The target is a bacterial protein annotated as an addiction module antitoxin, or possibly one domain of it.

Target sequence: MPYKIIPTPEFIKNVKNLRKKFKNIKTDIENLSLKLENNPTIGTKLSTNTYKIRLKNSDINKGKSGGYRVITYIVNQQNEIILLTIYAKSNQEIITDSEIEKLIDNTNN

The starting design is a helical minibinder of 64 residues: MEEAKEILKNYSPEFKEALKKEASELPGKSYEEVIKEFVKLFKKKGPLNLYTFLFILKIYYYLN

The site combines target strand residues, including Ile5, Pro7 and Leu83, with a helical surface spanning Phe11 to Glu37. Target Lys16, Arg19 and Lys26 supply positive charge, and Glu30 and Glu37 negative charge. The binder meets this surface with helix 4, the end of helix 3 and the loop between them.

All structures and binding effects described here are computed and would require experimental verification. Each variant is built on, and compared with, the best design so far, called the parent sequence.

## Variant 1: T52L/F55D

In binder helix 4, Thr52 touches target Ser33 and hydrogen-bonds to Glu37, while binder Phe55 rests against target Ile5, Pro7, Ile29, Ser33 and Leu83. Set against the parent sequence, T52L/F55D is predicted to bind far more weakly.

No reliable complex emerges. Leucine cannot supply the side-chain hydrogen bond, and aspartate would put charge on a mostly nonpolar patch, so either mutation could be responsible.

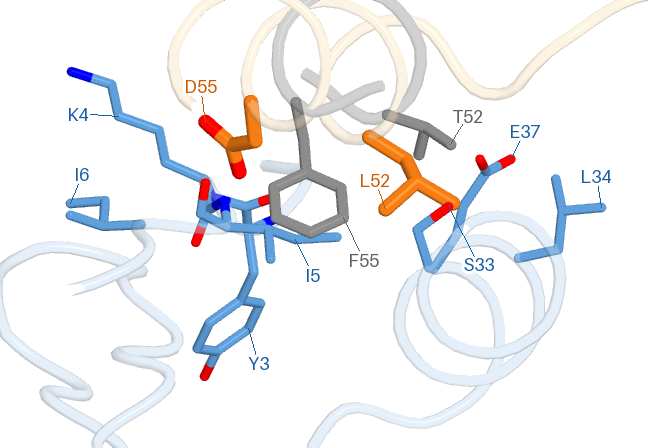
F55D and T52L overlaid on the parent pose near target Ile5, Ser33 and Glu37, with old side chains gray, new ones orange and target residues blue. In every panel, a dashed line is a polar contact in that particular model; the discussion ignores those that don't recur across predictions.

## Variant 2: K44L/L48M/N49V

Binder Lys44, in helix 3, forms a salt bridge with target Glu30. In the following loop, Leu48 grazes target Leu34 and Asn49 lies against target Glu37. In the K44L/L48M/N49V mutant, predicted binding is roughly preserved, and the starting design remains the parent sequence.

Leu44 has no lasting contact, but Met48 settles on target Leu34, and Val49 touches target Pro2 and Glu37, with a backbone hydrogen bond to the latter. Added packing may offset the lost bridge, or the bridge may matter little.

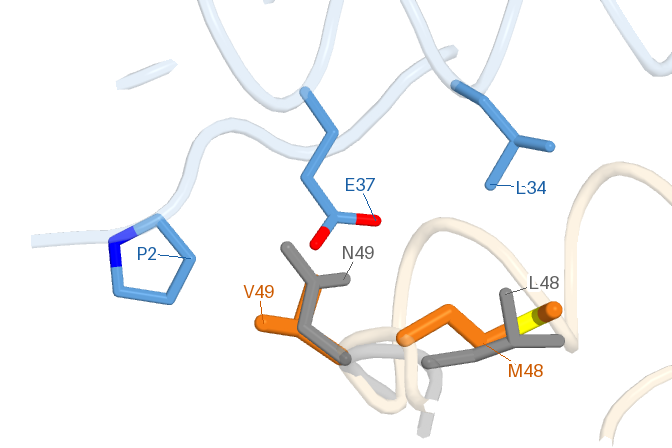
N49V and L48M beside target Pro2, Leu34 and Glu37.

## Variant 3: Y60N

Binder Tyr60, in helix 4, lies against target Lys26 and Glu30 and hydrogen-bonds to the glutamate. Y60N appears inconsequential for predicted binding and is not kept.

Asn60 touches and hydrogen-bonds to target Lys26. Binder Ile59 gains contact with target Pro7, while binder Lys44 loses its salt bridge. A smaller polar group seems able to replace the ring here.

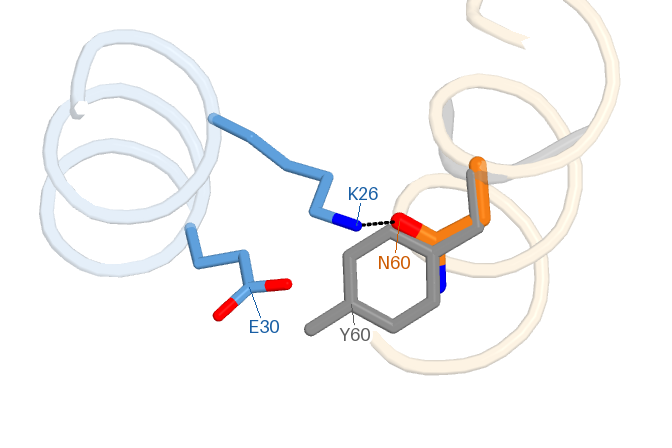
Y60N with target Lys26 and Glu30.

## Variant 4: F15E

Binder Phe15, in helix 2, has no persistent contact with the target. The computed binding of F15E is superior to that of the parent sequence, which it replaces.

Glu15 only brushes target Pro2. Binder Lys45 takes over the bridge to target Glu30 from Lys44 and leaves target Leu34, while binder Leu48 and Asn49 gain contact with target Glu37 and Pro2, respectively. The glutamate's own contact hardly explains the gain, which may be indirect.

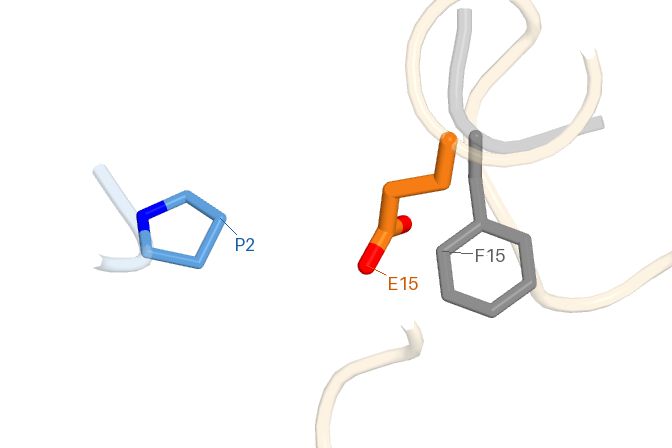
F15E near target Pro2, with the earlier binder overlaid on the variant's pose.

## Variant 5: E15Y/N49M/I59D

Binder Glu15 brushes target Pro2, and binder Asn49 touches target Pro2 and Glu37, with a backbone hydrogen bond to Glu37. Ile59, in binder helix 4, skims target Phe11, Ile12, Lys26 and Ile29. With E15Y/N49M/I59D, predicted binding is greatly diminished.

The binder can no longer be placed with confidence. Aspartate beside largely hydrophobic residues is a plausible cause, although its effect is not isolated.

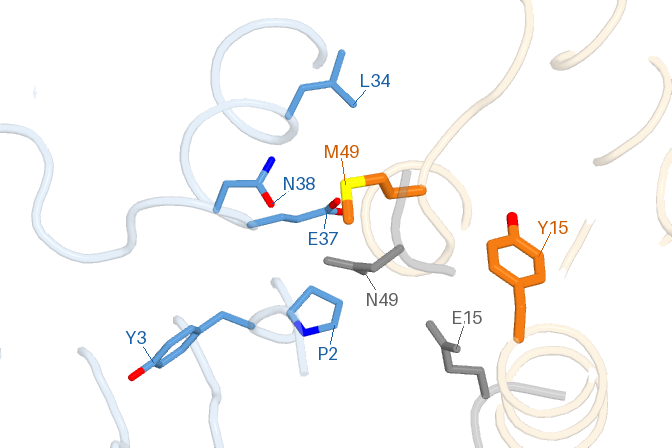
N49M and E15Y near target Pro2, Tyr3, Leu34 and Glu37.

## Variant 6: E15F/P27K

Binder Glu15, lightly touching target Pro2, reverts to phenylalanine, and Pro27, a binder loop residue without steady target contact, becomes lysine. E15F/P27K appears detrimental to modelled binding.

Neither new residue engages the target. Binder Lys45 loses its bridge to target Glu30, and binder Leu48 leaves target Glu37. This reversal of contacts gained in variant 4 fits an indirect role for Glu15, though P27K may contribute.

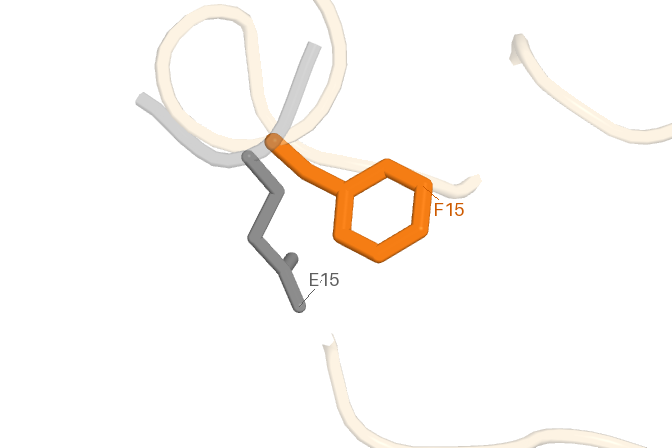
E15F, with the earlier binder overlaid on the variant's pose and no target residue near enough to draw.

## Variant 7: L48R/K58W/I59V

Binder Leu48 lies on target Leu34 and Glu37. In binder helix 4, Lys58 meets target Pro7 and Ile59 skims target Phe11, Ile12, Lys26 and Ile29. Compared with the parent sequence, L48R/K58W/I59V has far inferior predicted binding.

No dependable pose is available to explain the loss. Added charge at position 48, bulk at 58 or a shorter side chain at 59 could each disturb the fit.

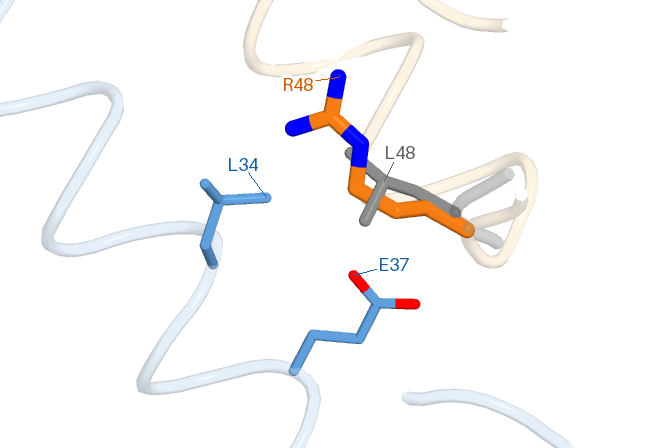
L48R with target Leu34 and Glu37.

## Variant 8: N49Y/F55L

Binder Asn49 contacts target Pro2 and Glu37, and binder Phe55 reaches from the target's strands to its helical Ile29 and Ser33. In the N49Y/F55L mutant, predicted binding is diminished.

Tyr49 retains the contacts of asparagine, including the backbone hydrogen bond. Leu55 keeps most of its patch but loses target Ile29, which binder Ile59 now touches. Leucine may fill this space less completely than phenylalanine, although a cost from Tyr49 cannot be excluded.

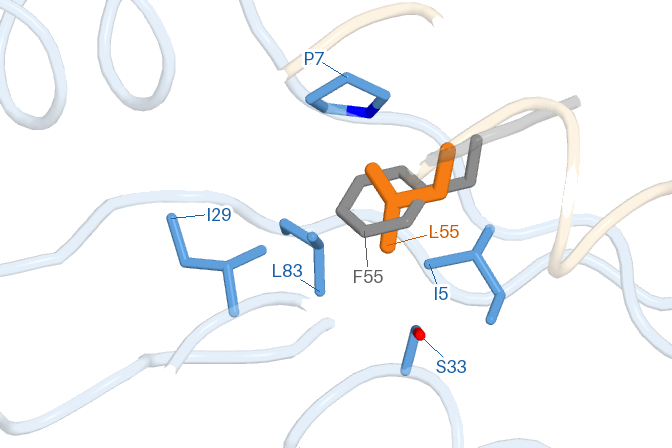
F55L among target Ile5, Pro7, Ile29, Ser33 and Leu83.

## Variant 9: F55Y

This mutation adds a hydroxyl to binder Phe55, whose neighbors include target Ile5, Ile29 and Leu83. F55Y appears severely detrimental to predicted binding.

No convincing bound arrangement is found, and here a single mutation is responsible. The patch probably lacks room for the hydroxyl, or strips it of water without offering a suitable hydrogen bond.

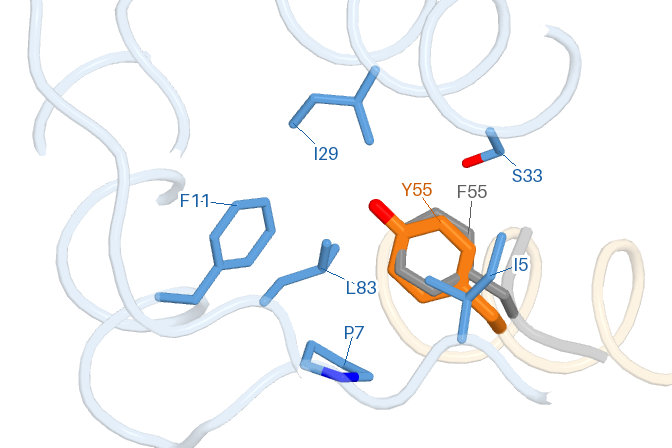
F55Y among target Ile5, Pro7, Phe11, Ile29, Ser33 and Leu83.

## Variant 10: K45Y/N49S

Binder Lys45, in helix 3, pairs with target Glu30, while binder Asn49 lies against target Pro2 and Glu37. Set against variant 4, K45Y/N49S shows superior computed binding and becomes the parent sequence.

Tyr45 hydrogen-bonds to target Glu30 and rests on both it and Leu34, while binder Lys44 regains its bridge to Glu30. Ser49 still touches target Pro2 and supplements the backbone bond to target Glu37 with another hydrogen bond. Tyrosine seems suited to adjoining acidic and nonpolar groups, and serine to the nearby carboxylate, but their contributions cannot be separated.

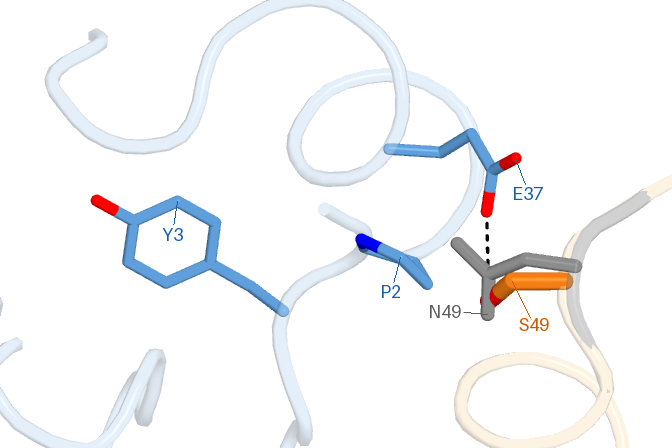
N49S beside target Pro2, Tyr3 and Glu37.

## Variant 11: M1S/L48P/K58T

Binder Leu48 covers target Leu34 and Glu37, whereas binder Met1 and Lys58 have no stable target contact in this parent sequence. With M1S/L48P/K58T, predicted binding is sharply diminished.

Ser1 stays off the interface, Thr58 grazes target Pro7, and Pro48 only skims the leucine's former partners. Binder Ser49 loses its added hydrogen bond to target Glu37. Proline restricts the backbone and may distort this loop, though it is not tested alone.

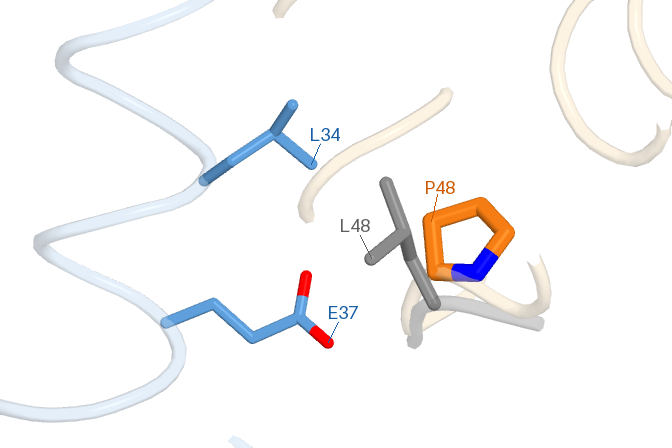
L48P with target Leu34 and Glu37.

## Variant 12: L48M/Y60H/Y62E

Binder Leu48 touches target Leu34 and Glu37. In binder helix 4, Tyr60 contacts target Lys26 and Glu30, and Tyr62 rests on target Ile12. L48M/Y60H/Y62E appears beneficial to predicted binding and is carried forward.

Met48 retains target Leu34, and His60 keeps the contact with target Lys26 and the hydrogen bond to Glu30. Glu62 still touches target Ile12 and adds a salt bridge to Lys16. Binder Lys58 returns to target Pro7, while the binder's Lys44 bridge and added Ser49 hydrogen bond disappear. The new charge pair is a plausible but unproven source of the gain.

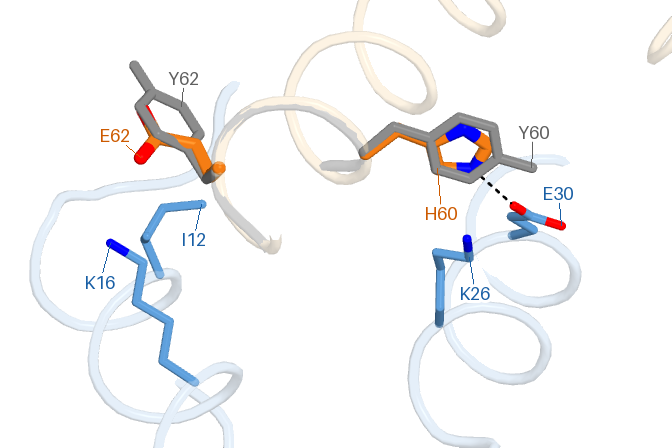
Y60H and Y62E with target Ile12, Lys16, Lys26 and Glu30.

## Variant 13: L26M/K58T

Binder Leu26 sits in a loop without lasting target contact, and binder Lys58 lies against target Pro7. The predicted binding of L26M/K58T is essentially indistinguishable from that of the parent sequence, which is retained.

Met26 remains uninvolved, and Thr58 touches target Pro7 only lightly. Close packing at position 58 therefore seems dispensable.

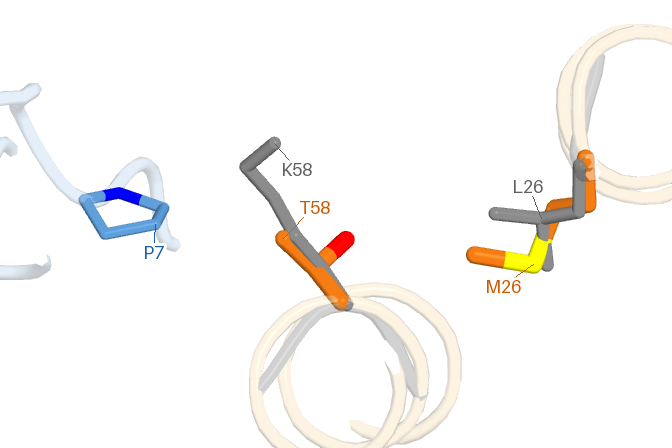
K58T and L26M, shown with target Pro7.

## Variant 14: Y45R/M48R/H60E

Binder Tyr45 and His60 both hydrogen-bond to target Glu30. Binder Tyr45 and Met48 touch target Leu34, and His60 meets target Lys26. In the Y45R/M48R/H60E mutant, computed binding is greatly diminished.

Arg45 forms a salt bridge with target Glu30 but gives up Leu34, and Arg48 lies along target Leu34 and Glu37. Glu60 brings its negative charge close to target Glu30. Repulsion there and lost packing at position 45 may both contribute.

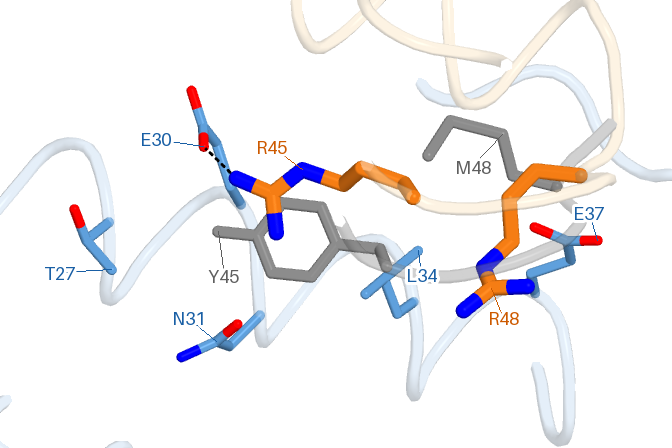
Y45R and M48R near target Glu30, Asn31, Leu34 and Glu37.

## Variant 15: M48R/E62Y

Binder Met48 rests on target Leu34, while binder Glu62 touches target Ile12 and pairs with Lys16. M48R/E62Y appears detrimental to predicted binding.

Arg48 contacts target Leu34 and Glu37, and binder Ser49 gains packing against that glutamate. Tyr62 keeps target Ile12 but cannot form the salt bridge. This supports a role for the bridge, although arginine may carry its own cost.

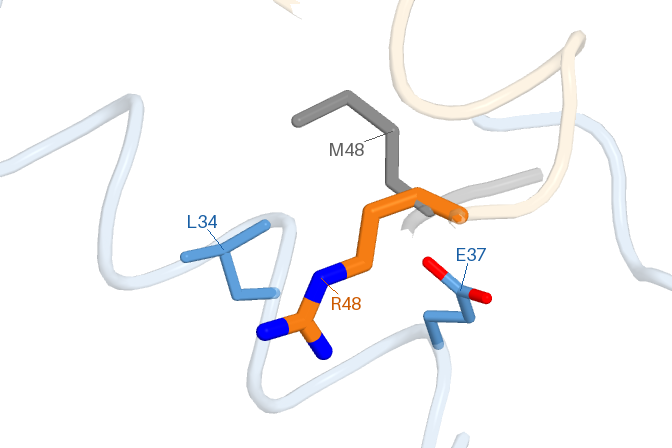
M48R with target Leu34 and Glu37.

## Variant 16: E15V/S49K/Y51L

Binder Glu15 and Ser49 both touch target Pro2, and Ser49 has a backbone hydrogen bond to target Glu37. Tyr51, in binder helix 4, spans target Pro2, Tyr3 and Lys4. Against the parent sequence, the modelled binding of E15V/S49K/Y51L is far inferior.

Val15 and Lys49 both leave target Pro2, although the backbone bond survives, and Leu51 loses target Tyr3. Binder Glu62 also loses its bridge. New contacts from binder Lys44 to target Thr27 and Glu30, and from binder Ile59 to target Pro7, apparently cannot compensate. A looser hold on the target's N-terminus may explain much of the decline.

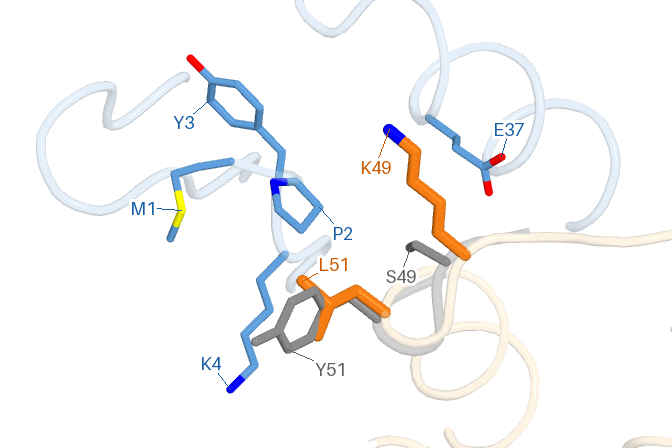
Y51L and S49K near target Pro2, Tyr3, Lys4 and Glu37.

## Variant 17: M48A/F55Q/E62D

Binder Met48 touches target Leu34, binder Phe55 occupies the patch around target Ile5 and Ile29, and binder Glu62 meets target Ile12 and Lys16. With M48A/F55Q/E62D, predicted binding is severely diminished.

No trustworthy complex is obtained. A polar glutamine in the hydrophobic patch is a likely cause, consistent with the other mutations at position 55, but shortening residues 48 and 62 may add to the loss.

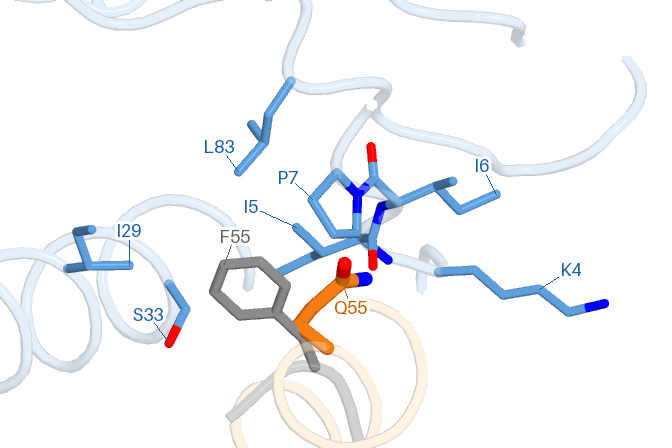
F55Q overlaid on the parent pose near target Ile5, Pro7, Ile29, Ser33 and Leu83.

## Final design and target preferences

The best design is variant 12, which carries F15E/K45Y/L48M/N49S/Y60H/Y62E relative to the start. Its interface is modelled with confidence, and its predicted binding is far better than that of the starting design.

Final sequence: MEEAKEILKNYSPEEKEALKKEASELPGKSYEEVIKEFVKLFKKYGPMSLYTFLFILKIHYELN

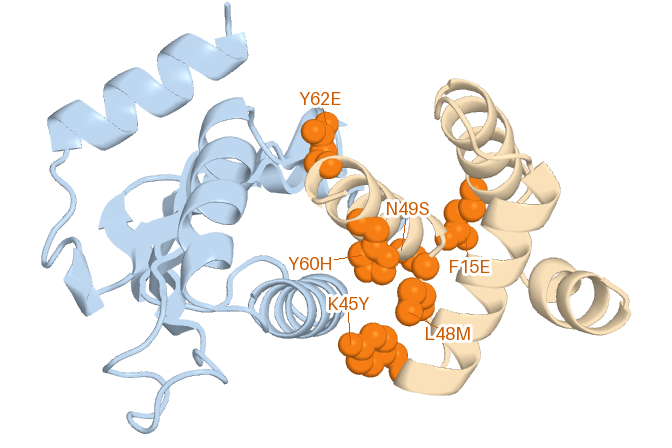
The whole final complex, with the target pale blue, the binder pale orange and side chains that differ from the start as orange spheres.

The predictions favor a binder helix that places phenylalanine at position 55 against target Ile5, Pro7, Ile29, Ser33 and Leu83. Along that helix, they favor Tyr51 across the target's N-terminal residues and Glu62 within reach of target Lys16. Binder Thr52, Ile56 and Leu63 extend the interface to target Glu37, Glu30 and the region around Arg19, respectively, but their individual importance is untested.

Outside that helix, the favored combination has binder Tyr45 joining target Glu30 and Leu34, a nonpolar leucine or methionine at position 48, and Ser49 with its backbone bond to target Glu37. Glutamate is preferred to phenylalanine at binder position 15 despite its peripheral contact. Position 60 accepts tyrosine, asparagine or histidine, all able to form hydrogen bonds, and position 58 tolerates threonine.

The predictions argue most clearly against added polarity at binder position 55, even a single hydroxyl. With less certainty, because these mutations occur only in combinations, they also disfavor leucine at 51 or 55, acidic residues at 59 or 60, and proline or arginine at 48.